# Reshaping a nanobody against a bacterial S4 domain protein

The target, a bacterial RNA-binding S4 domain-containing protein: MRLDLFLKTSRLVKQRSLAKRACDGGRVKVGGRAAKASHHVHPGERLRIAYPTKVVEVEVVEVPEGNVSRARARELYRVLSEERVDEFWPDRAR

The starting binder, a nanobody of 114 residues: QVQLQESGGGLVQAGGSLRLSCAASGSVSSINAMGWYRQAPGKQREFVAISTRYGNYYAGSVKGRFTISRDNAKNTVYLQMNSLEPEDTAVYYCNVFRGGVSYWGQGTQVTVSA

Predicted complex (target, then binder):
Amino acid sequence: MRLDLFLKTSRLVKQRSLAKRACDGGRVKVGGRAAKASHHVHPGERLRIAYPTKVVEVEVVEVPEGNVSRARARELYRVLSEERVDEFWPDRAR
Amino acid sequence: QVQLQESGGGLVQAGGSLRLSCAASGSVSSINAMGWYRQAPGKQREFVAISTRYGNYYAGSVKGRFTISRDNAKNTVYLQMNSLEPEDTAVYYCNVFRGGVSYWGQGTQVTVSA
């Protein structure tokens, strides 16, 4: 499965086009290296995804053949770390 | 909850073989994946092999030497390790992935001497 499709299928990114732009923009790394959207994902690979306010590292557990439910999407990876971009994270207004 | 028991570790000379076993007990219905990881002293835990519903997968460093297999009736995963090298020396951990949660065994030591 292509990296852009996996990011969408796992719901780590909402849309495949956003996943492709994130890869093209160098915001997604595989094994510590910036990865193309066309990279084929395998179990055991570590993905590092830079979001606007955080960096998340995941390990791929399963690569399905197609779309999956929201519940199944959470089962495709394990979270290894989540690091805030900013050490002073303000409390949110309620 | 899932409990894991690894066995089959030990001391072996380079070029030798070992077979690891890991039995899962407790809440074992709907296990997604079972696999093996290893950690050498002073290093991060690294992926070795995993058995999923979509197939078996291996780290590049062990491909062709190690074979993962799974007995679903016994909820047991095996790792056949052939052509062992001193660089394979580590604590080997069983991992079960169920419902988005990782369960880890306590580890079994594998030591490969020159």

The site runs across target strand residues G44, R46, E59 and R78, loop residues P43 and V61 to E65, and a helix carrying R72 and E75. Acids and arginines sit close together here, among a few nonpolar patches. The nanobody meets them with its three CDR loops and part of its framework. Numbering is sequential along each chain and follows no antibody scheme.

Every structure and binding verdict here is computed, not measured. Each design makes one or two swaps in the template, meaning the best design so far, and is compared with it.

## CDR2 along the target's loops

In the binder's CDR2, R53 forms a salt bridge with target E62 but also lies near the like charge of target R72. Y57 rests against target P43. Does R53H/Y57G strengthen, weaken or preserve predicted binding?

Result: Preserves it, by this estimate. H53 only grazes target E62, and G57 has almost no contact with target P43. Neither original side chain seems essential, and the template stays.

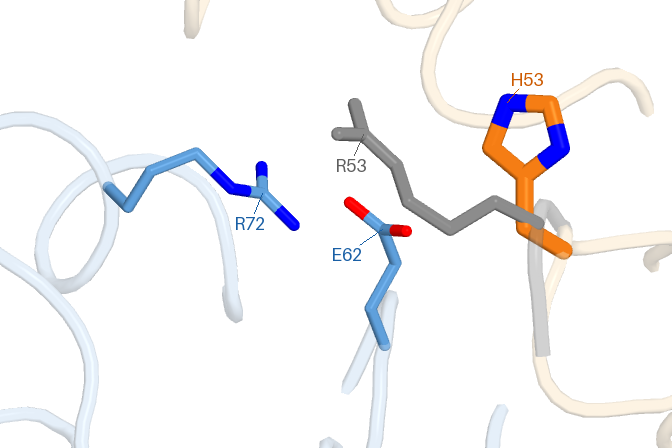
R53H beside target E62 and R72, with the old side chain in gray, the new one in orange and target residues in blue. Here and below, any dashes link polar atoms that lie close in one sampled model; the text goes by what most predictions agree on, which may be fewer bonds.

Would R53H alone, replacing that same bridge partner of target E62, be expected to raise or lower binding?

Result: Neither; it would likely leave binding unchanged. The smaller, mostly neutral histidine gives up the salt bridge but also takes a positive charge away from target R72. The two effects may cancel. The template keeps R53.

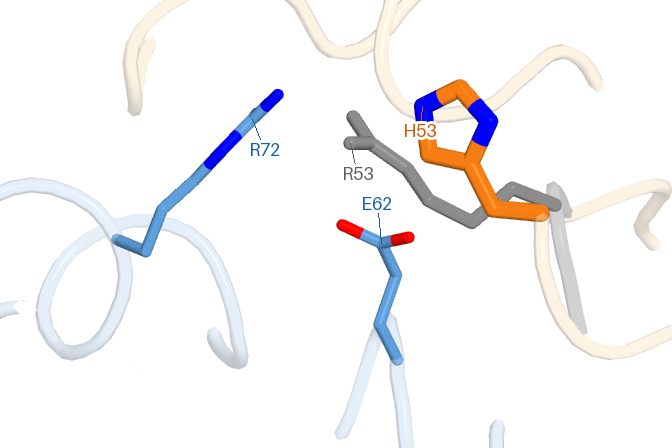
R53H with target E62 and R72.

## The loops around target E75, V61 and P43

Binder G99, in CDR3, only brushes target E75. Does G99R make a better, worse or equivalent binder?

Result: A better binder, as predicted, and the new template. A positive charge near a glutamate is plausible chemistry, but R99 hardly touches target E75 either. The contacts don't explain this gain.

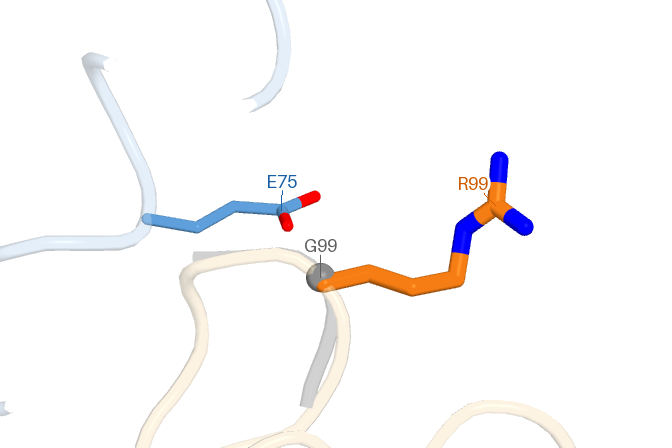
G99R with target E75.

Binder A33, in CDR1, lies at the edge of contact with target V61, while Y57 leans on target P43. Does A33R/Y57E favour binding or disfavour it?

Result: Strongly disfavours it in the prediction, which finds no reliable way to dock the pair. A long, charged arginine may not fit where alanine sits beside a valine, and glutamate is a poor match for proline. Either swap could be responsible, and both are dropped.

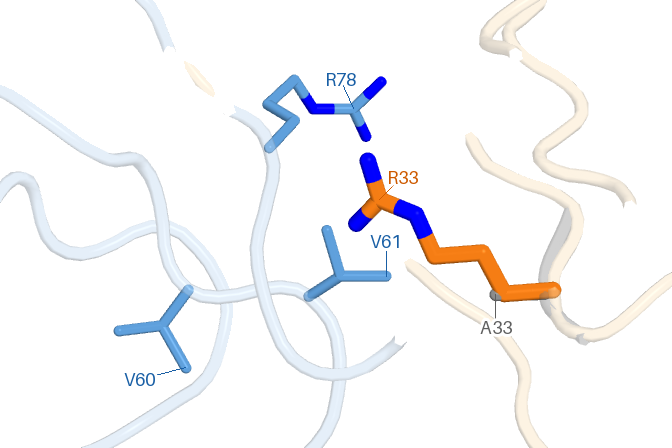
A33R near target V60, V61 and R78, with the variant laid onto the earlier design's pose.

What is the best estimate for Y57W, which enlarges the CDR2 ring resting on target P43: is binding strengthened, weakened or preserved?

Result: Preserved, by this estimate. W57 reaches target H42 as well as P43, and binder I50 also settles against that proline. The added contact brings no clear benefit, suggesting that bulk here matters little. The template keeps Y57.

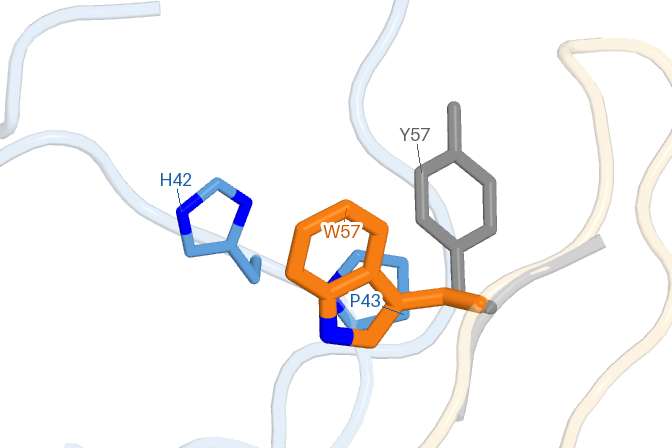
Y57W with target H42 and P43.

## CDR3 between target V61 and R78

Binder F97 nestles against target V61, E75 and R78. Relative to the template, would F97L be expected to raise or lower binding?

Result: Lower it sharply, most likely. No dependable pose emerges. Leucine is still hydrophobic but is smaller and lacks the flat ring, so this particular template may rely on the contact that phenylalanine supplies. F97 stays.

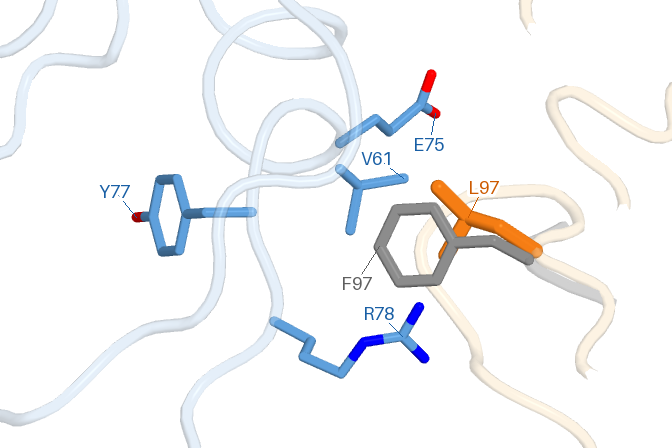
F97L among target V61, E75, Y77 and R78, with the variant laid onto the earlier design's pose.

F97Q puts an amide in place of the same ring against target V61, E75 and R78. Is the binder better, worse or equivalent?

Result: A far worse binder in the model, with no trustworthy placement. A polar group probably suits neither the valine nor the carbon stretches of the two charged side chains. The swap is discarded.

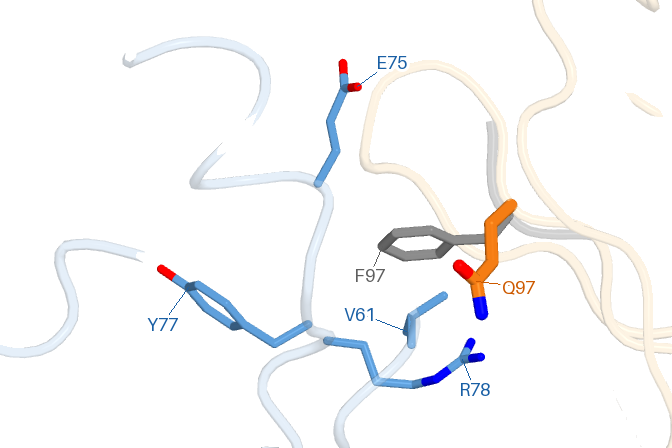
F97Q among target V61, E75, Y77 and R78, with the variant laid onto the earlier design's pose.

Binder Y54, in CDR2, lies along target E62, V63 and P64, while F97 holds its place by target V61, E75 and R78. Does Y54D/F97Y favour binding or disfavour it?

Result: Heavily disfavours it, by this prediction, and the pose is uncertain. Aspartate removes a ring and brings negative charge toward an acidic loop, while tyrosine adds a hydroxyl that may be hard to accommodate. The effects can't be separated, and neither swap is kept.

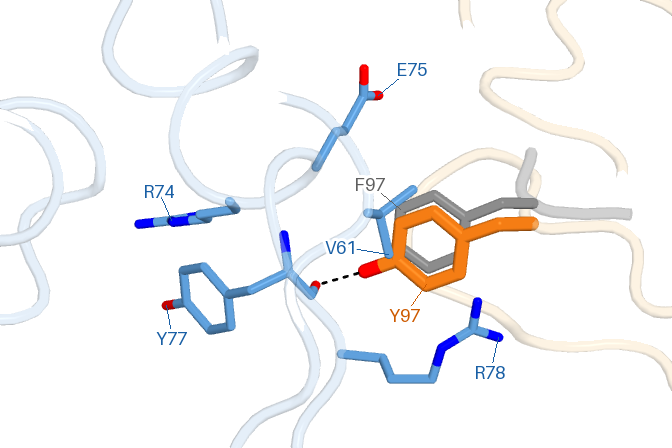
F97Y with target V61, R74, E75, Y77 and R78.

## The face formed by CDR1 and CDR2

Binder I50, in CDR2, lightly touches target P43 and V61. Would you estimate that I50E strengthens, weakens or preserves binding?

Result: Weakens it greatly, by this estimate. The nanobody adopts a different pose, with E50 forming salt bridges to target R21 and R27. A charge is probably unwelcome between proline and valine, and the bridges found elsewhere don't compensate. I50 stays.

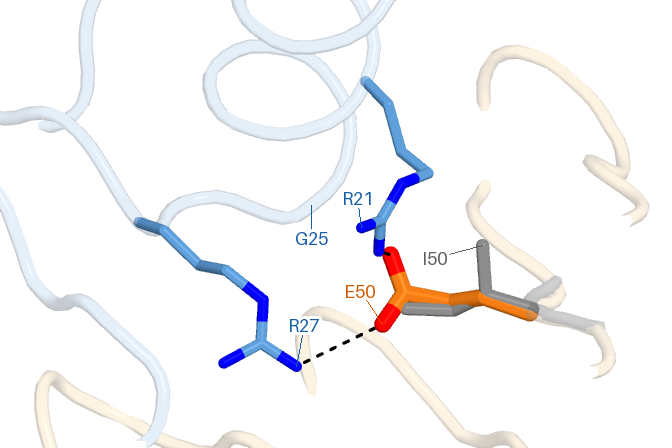
I50E with target R21, G25 and R27, with the old binder laid onto the new pose.

Binder N32, in CDR1, sits against target E75 and hydrogen-bonds to it. Would N32R be expected to raise or lower binding?

Result: Lower it, most likely by a lot, and no convincing complex forms in the model. Arginine could pair with glutamate in principle, but it may be too long for this spot or be repelled by target R72. The template keeps N32.

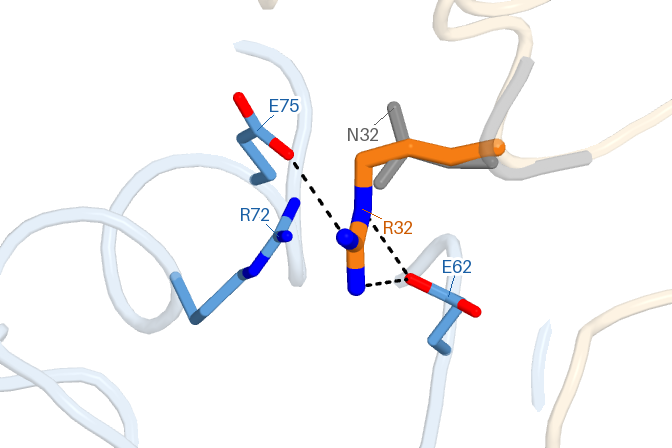
N32R with target E62, R72 and E75.

In CDR2, Y54 covers target E62, V63 and P64, and Y57 meets target P43. Does Y54W/Y57S give a better, worse or equivalent binder?

Result: A worse binder, as computed. W54 contacts target E62, P64 and E65 but no longer V63, while S57 still touches target P43. Since position 57 has tolerated both glycine and tryptophan, the shifted ring at 54 is the likelier cause, though it isn't tested alone. Both tyrosines stay.

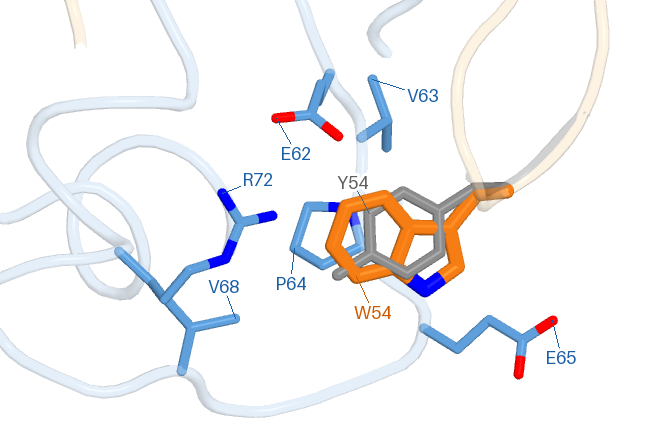
Y54W with target E62, V63, P64, E65, V68 and R72.

Binder Y54 lies on that same stretch from target E62 to P64, and G100, in CDR3, skims target E75. Does Y54R/G100M favour binding or disfavour it?

Result: Disfavours it by a wide predicted margin, leaving no credible pose. Arginine gives up the ring and could repel target R72, while methionine may crowd or stiffen CDR3. Blame can't be assigned to either, and the template stands.

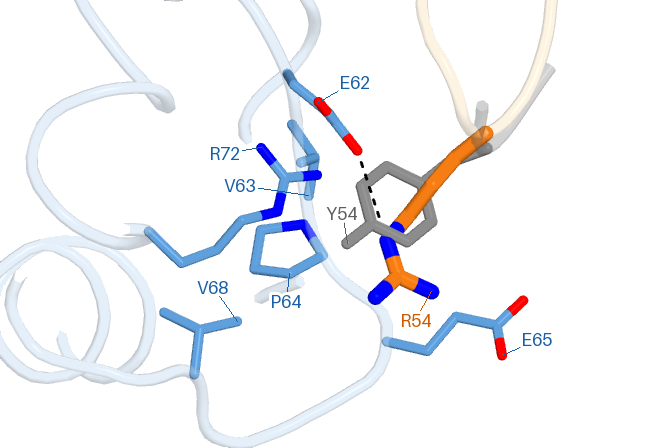
Y54R with target E62, V63, P64, E65, V68 and R72.

## CDR3 opposite target R78

Binder I31, in CDR1, has no lasting contact with the target, whereas S102, in CDR3, hydrogen-bonds to target R78. Does I31L/S102D strengthen, weaken or preserve predicted binding?

Result: Strengthens it, by this estimate, and both swaps enter the template. D102 lies against target R78 and forms a salt bridge with it, while L31 still makes no stable contact. The bridge is an appealing explanation, but this pair alone can't establish it.

The surroundings shift too. Binder A33 now meets target E62 and binder I50 meets target P43, while binder R45 approaches the like charge of target R78. Binder N32 loses its hydrogen bond to target E75, and binder Y37 lets go of target E59.

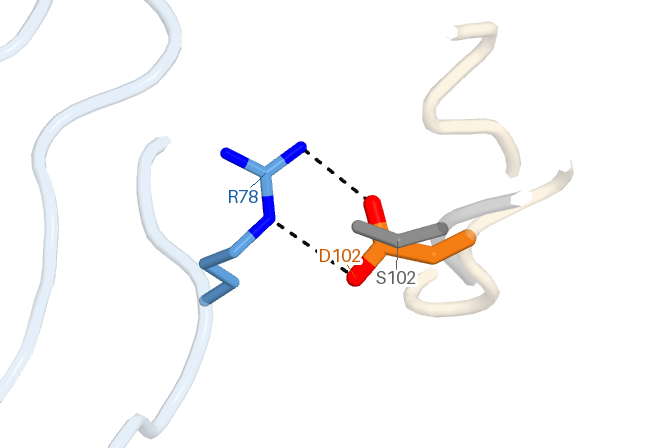
S102D with target R78.

D102S restores serine where the binder's aspartate pairs with target R78, leaving L31 in place. Would it be expected to raise or lower binding?

Result: Lower it, most likely. S102 offers target R78 only a hydrogen bond. Binder Y37 regains target E59 and binder R53 bridges to target E62 again, but these don't make up the loss. This isolates the aspartate's benefit and suggests that the charge pair matters. D102 stays.

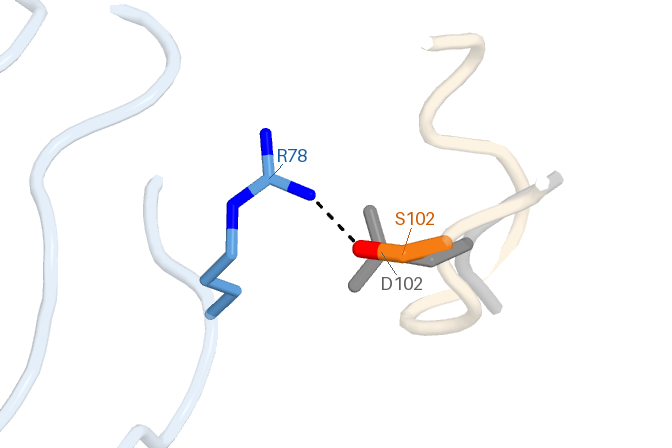
D102S with target R78.

## The target's acidic loop and helix

In the current template, binder Y54 lies along target V63, P64 and E65 and hydrogen-bonds to target R72. Is Y54E a better, worse or equivalent binder?

Result: A worse binder, according to the model. E54 keeps contact with target P64 and hydrogen-bonds to the backbone of target E65, but sits near that residue's negative charge and loses the bond to target R72. Binder Q44 newly touches target R46. Reduced packing and charge repulsion probably outweigh these additions, and Y54 stays.

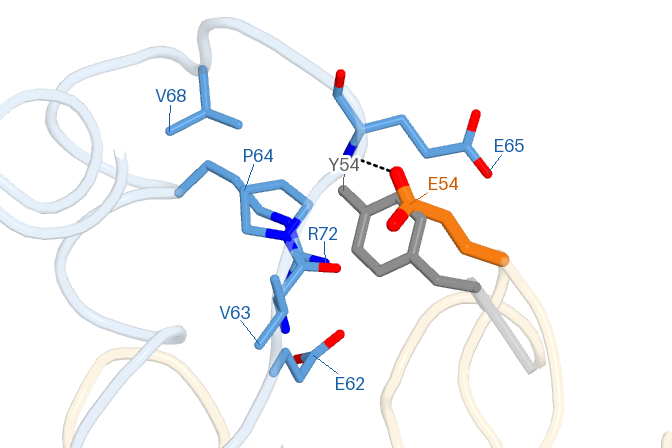
Y54E with target E62, V63, P64, E65, V68 and R72.

In the binder's CDR3, R99 now has a backbone hydrogen bond with target E75, and V101 has no persistent target contact. Does R99G/V101E favour binding or disfavour it?

Result: Neither, the prediction suggests. G99 keeps the backbone bond, and E101 gains no steady partner. The arginine side chain may be dispensable in this setting, unless the second swap masks its loss. The template keeps R99 and V101.

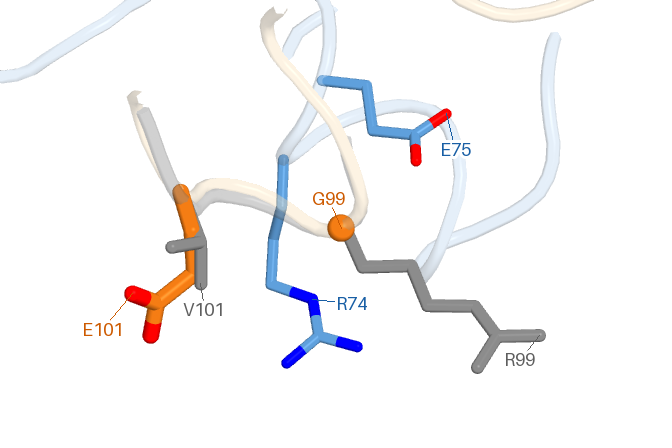
R99G/V101E with target R74 and E75.

Binder V28, in CDR1, makes no sustained target contact, while F97 now touches target V61, E75, Y77 and R78. Does V28I/F97L strengthen, weaken or preserve predicted binding?

Result: Strengthens it, by this estimate, and both swaps are kept. I28 also lacks a steady contact, and L97 touches only target V61 and E75. Binder I50 now presses against target V61, and framework residue W104 against target R78.

F97L alone fared very badly on an earlier template. Perhaps D102 now secures target R78, allowing a smaller side chain at 97 while neighbours close in. V28I and I31L also distinguish the two designs, so the cause of the reversal remains open.

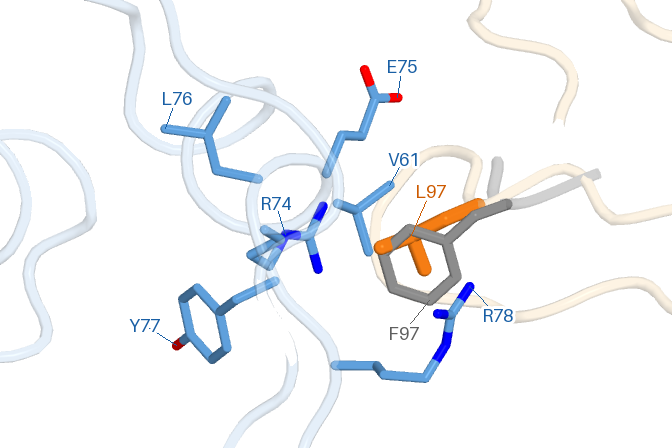
F97L with target V61, R74, E75, L76, Y77 and R78.

## What this target wants

The best design overall carries V28I/I31L/F97L/G99R/S102D. It is predicted to bind far better than the start, with a confidently modelled interface.

Its sequence: QVQLQESGGGLVQAGGSLRLSCAASGSISSLNAMGWYRQAPGKQREFVAISTRYGNYYAGSVKGRFTISRDNAKNTVYLQMNSLEPEDTAVYYCNVLRRGVDYWGQGTQVTVSA

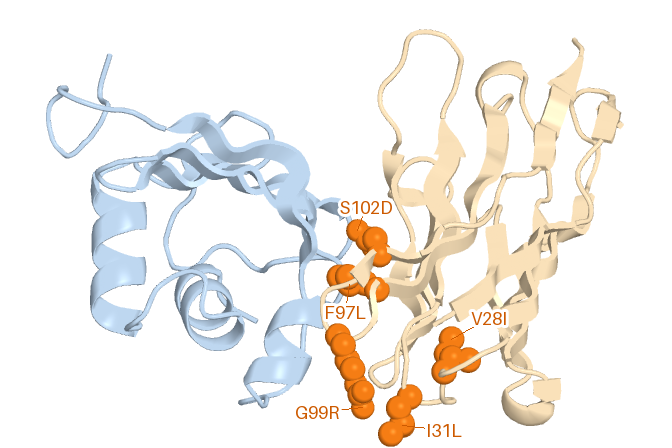
The whole final complex, with the target in pale blue, the binder in pale orange and side chains that differ from the start as orange spheres.

The predictions favour a binder that surrounds target R78. Aspartate at binder position 102 has the clearest support, joined by hydrogen bonds from binder Y37 and N95 and packing from W104. In the framework, binder Q44 and R45 hydrogen-bond to target R46 and F47 covers target P43 and G44, though no swap tests them.

They also favour nonpolar side chains at binder positions 50 and 97, over target P43 and V61. Phenylalanine suits 97 in the earlier template, while leucine succeeds only alongside the later swaps. At binder position 54, tyrosine follows the target's loop and reaches target R72, and every design replacing it fares worse, although only glutamate is tried alone. Binder positions 53 and 57 look more forgiving, and the contacts reveal no clear side-chain need at 28, 31 or 99.

The swaps to avoid, by these predictions, are glutamate at binder position 50 or 54, glutamine at 97 and arginine at 32, with arginine at 33 also suspect. An opposite charge nearby is not enough reason to add a charged side chain. The best-supported addition, S102D, turns an existing hydrogen bond into a salt bridge with the same partner.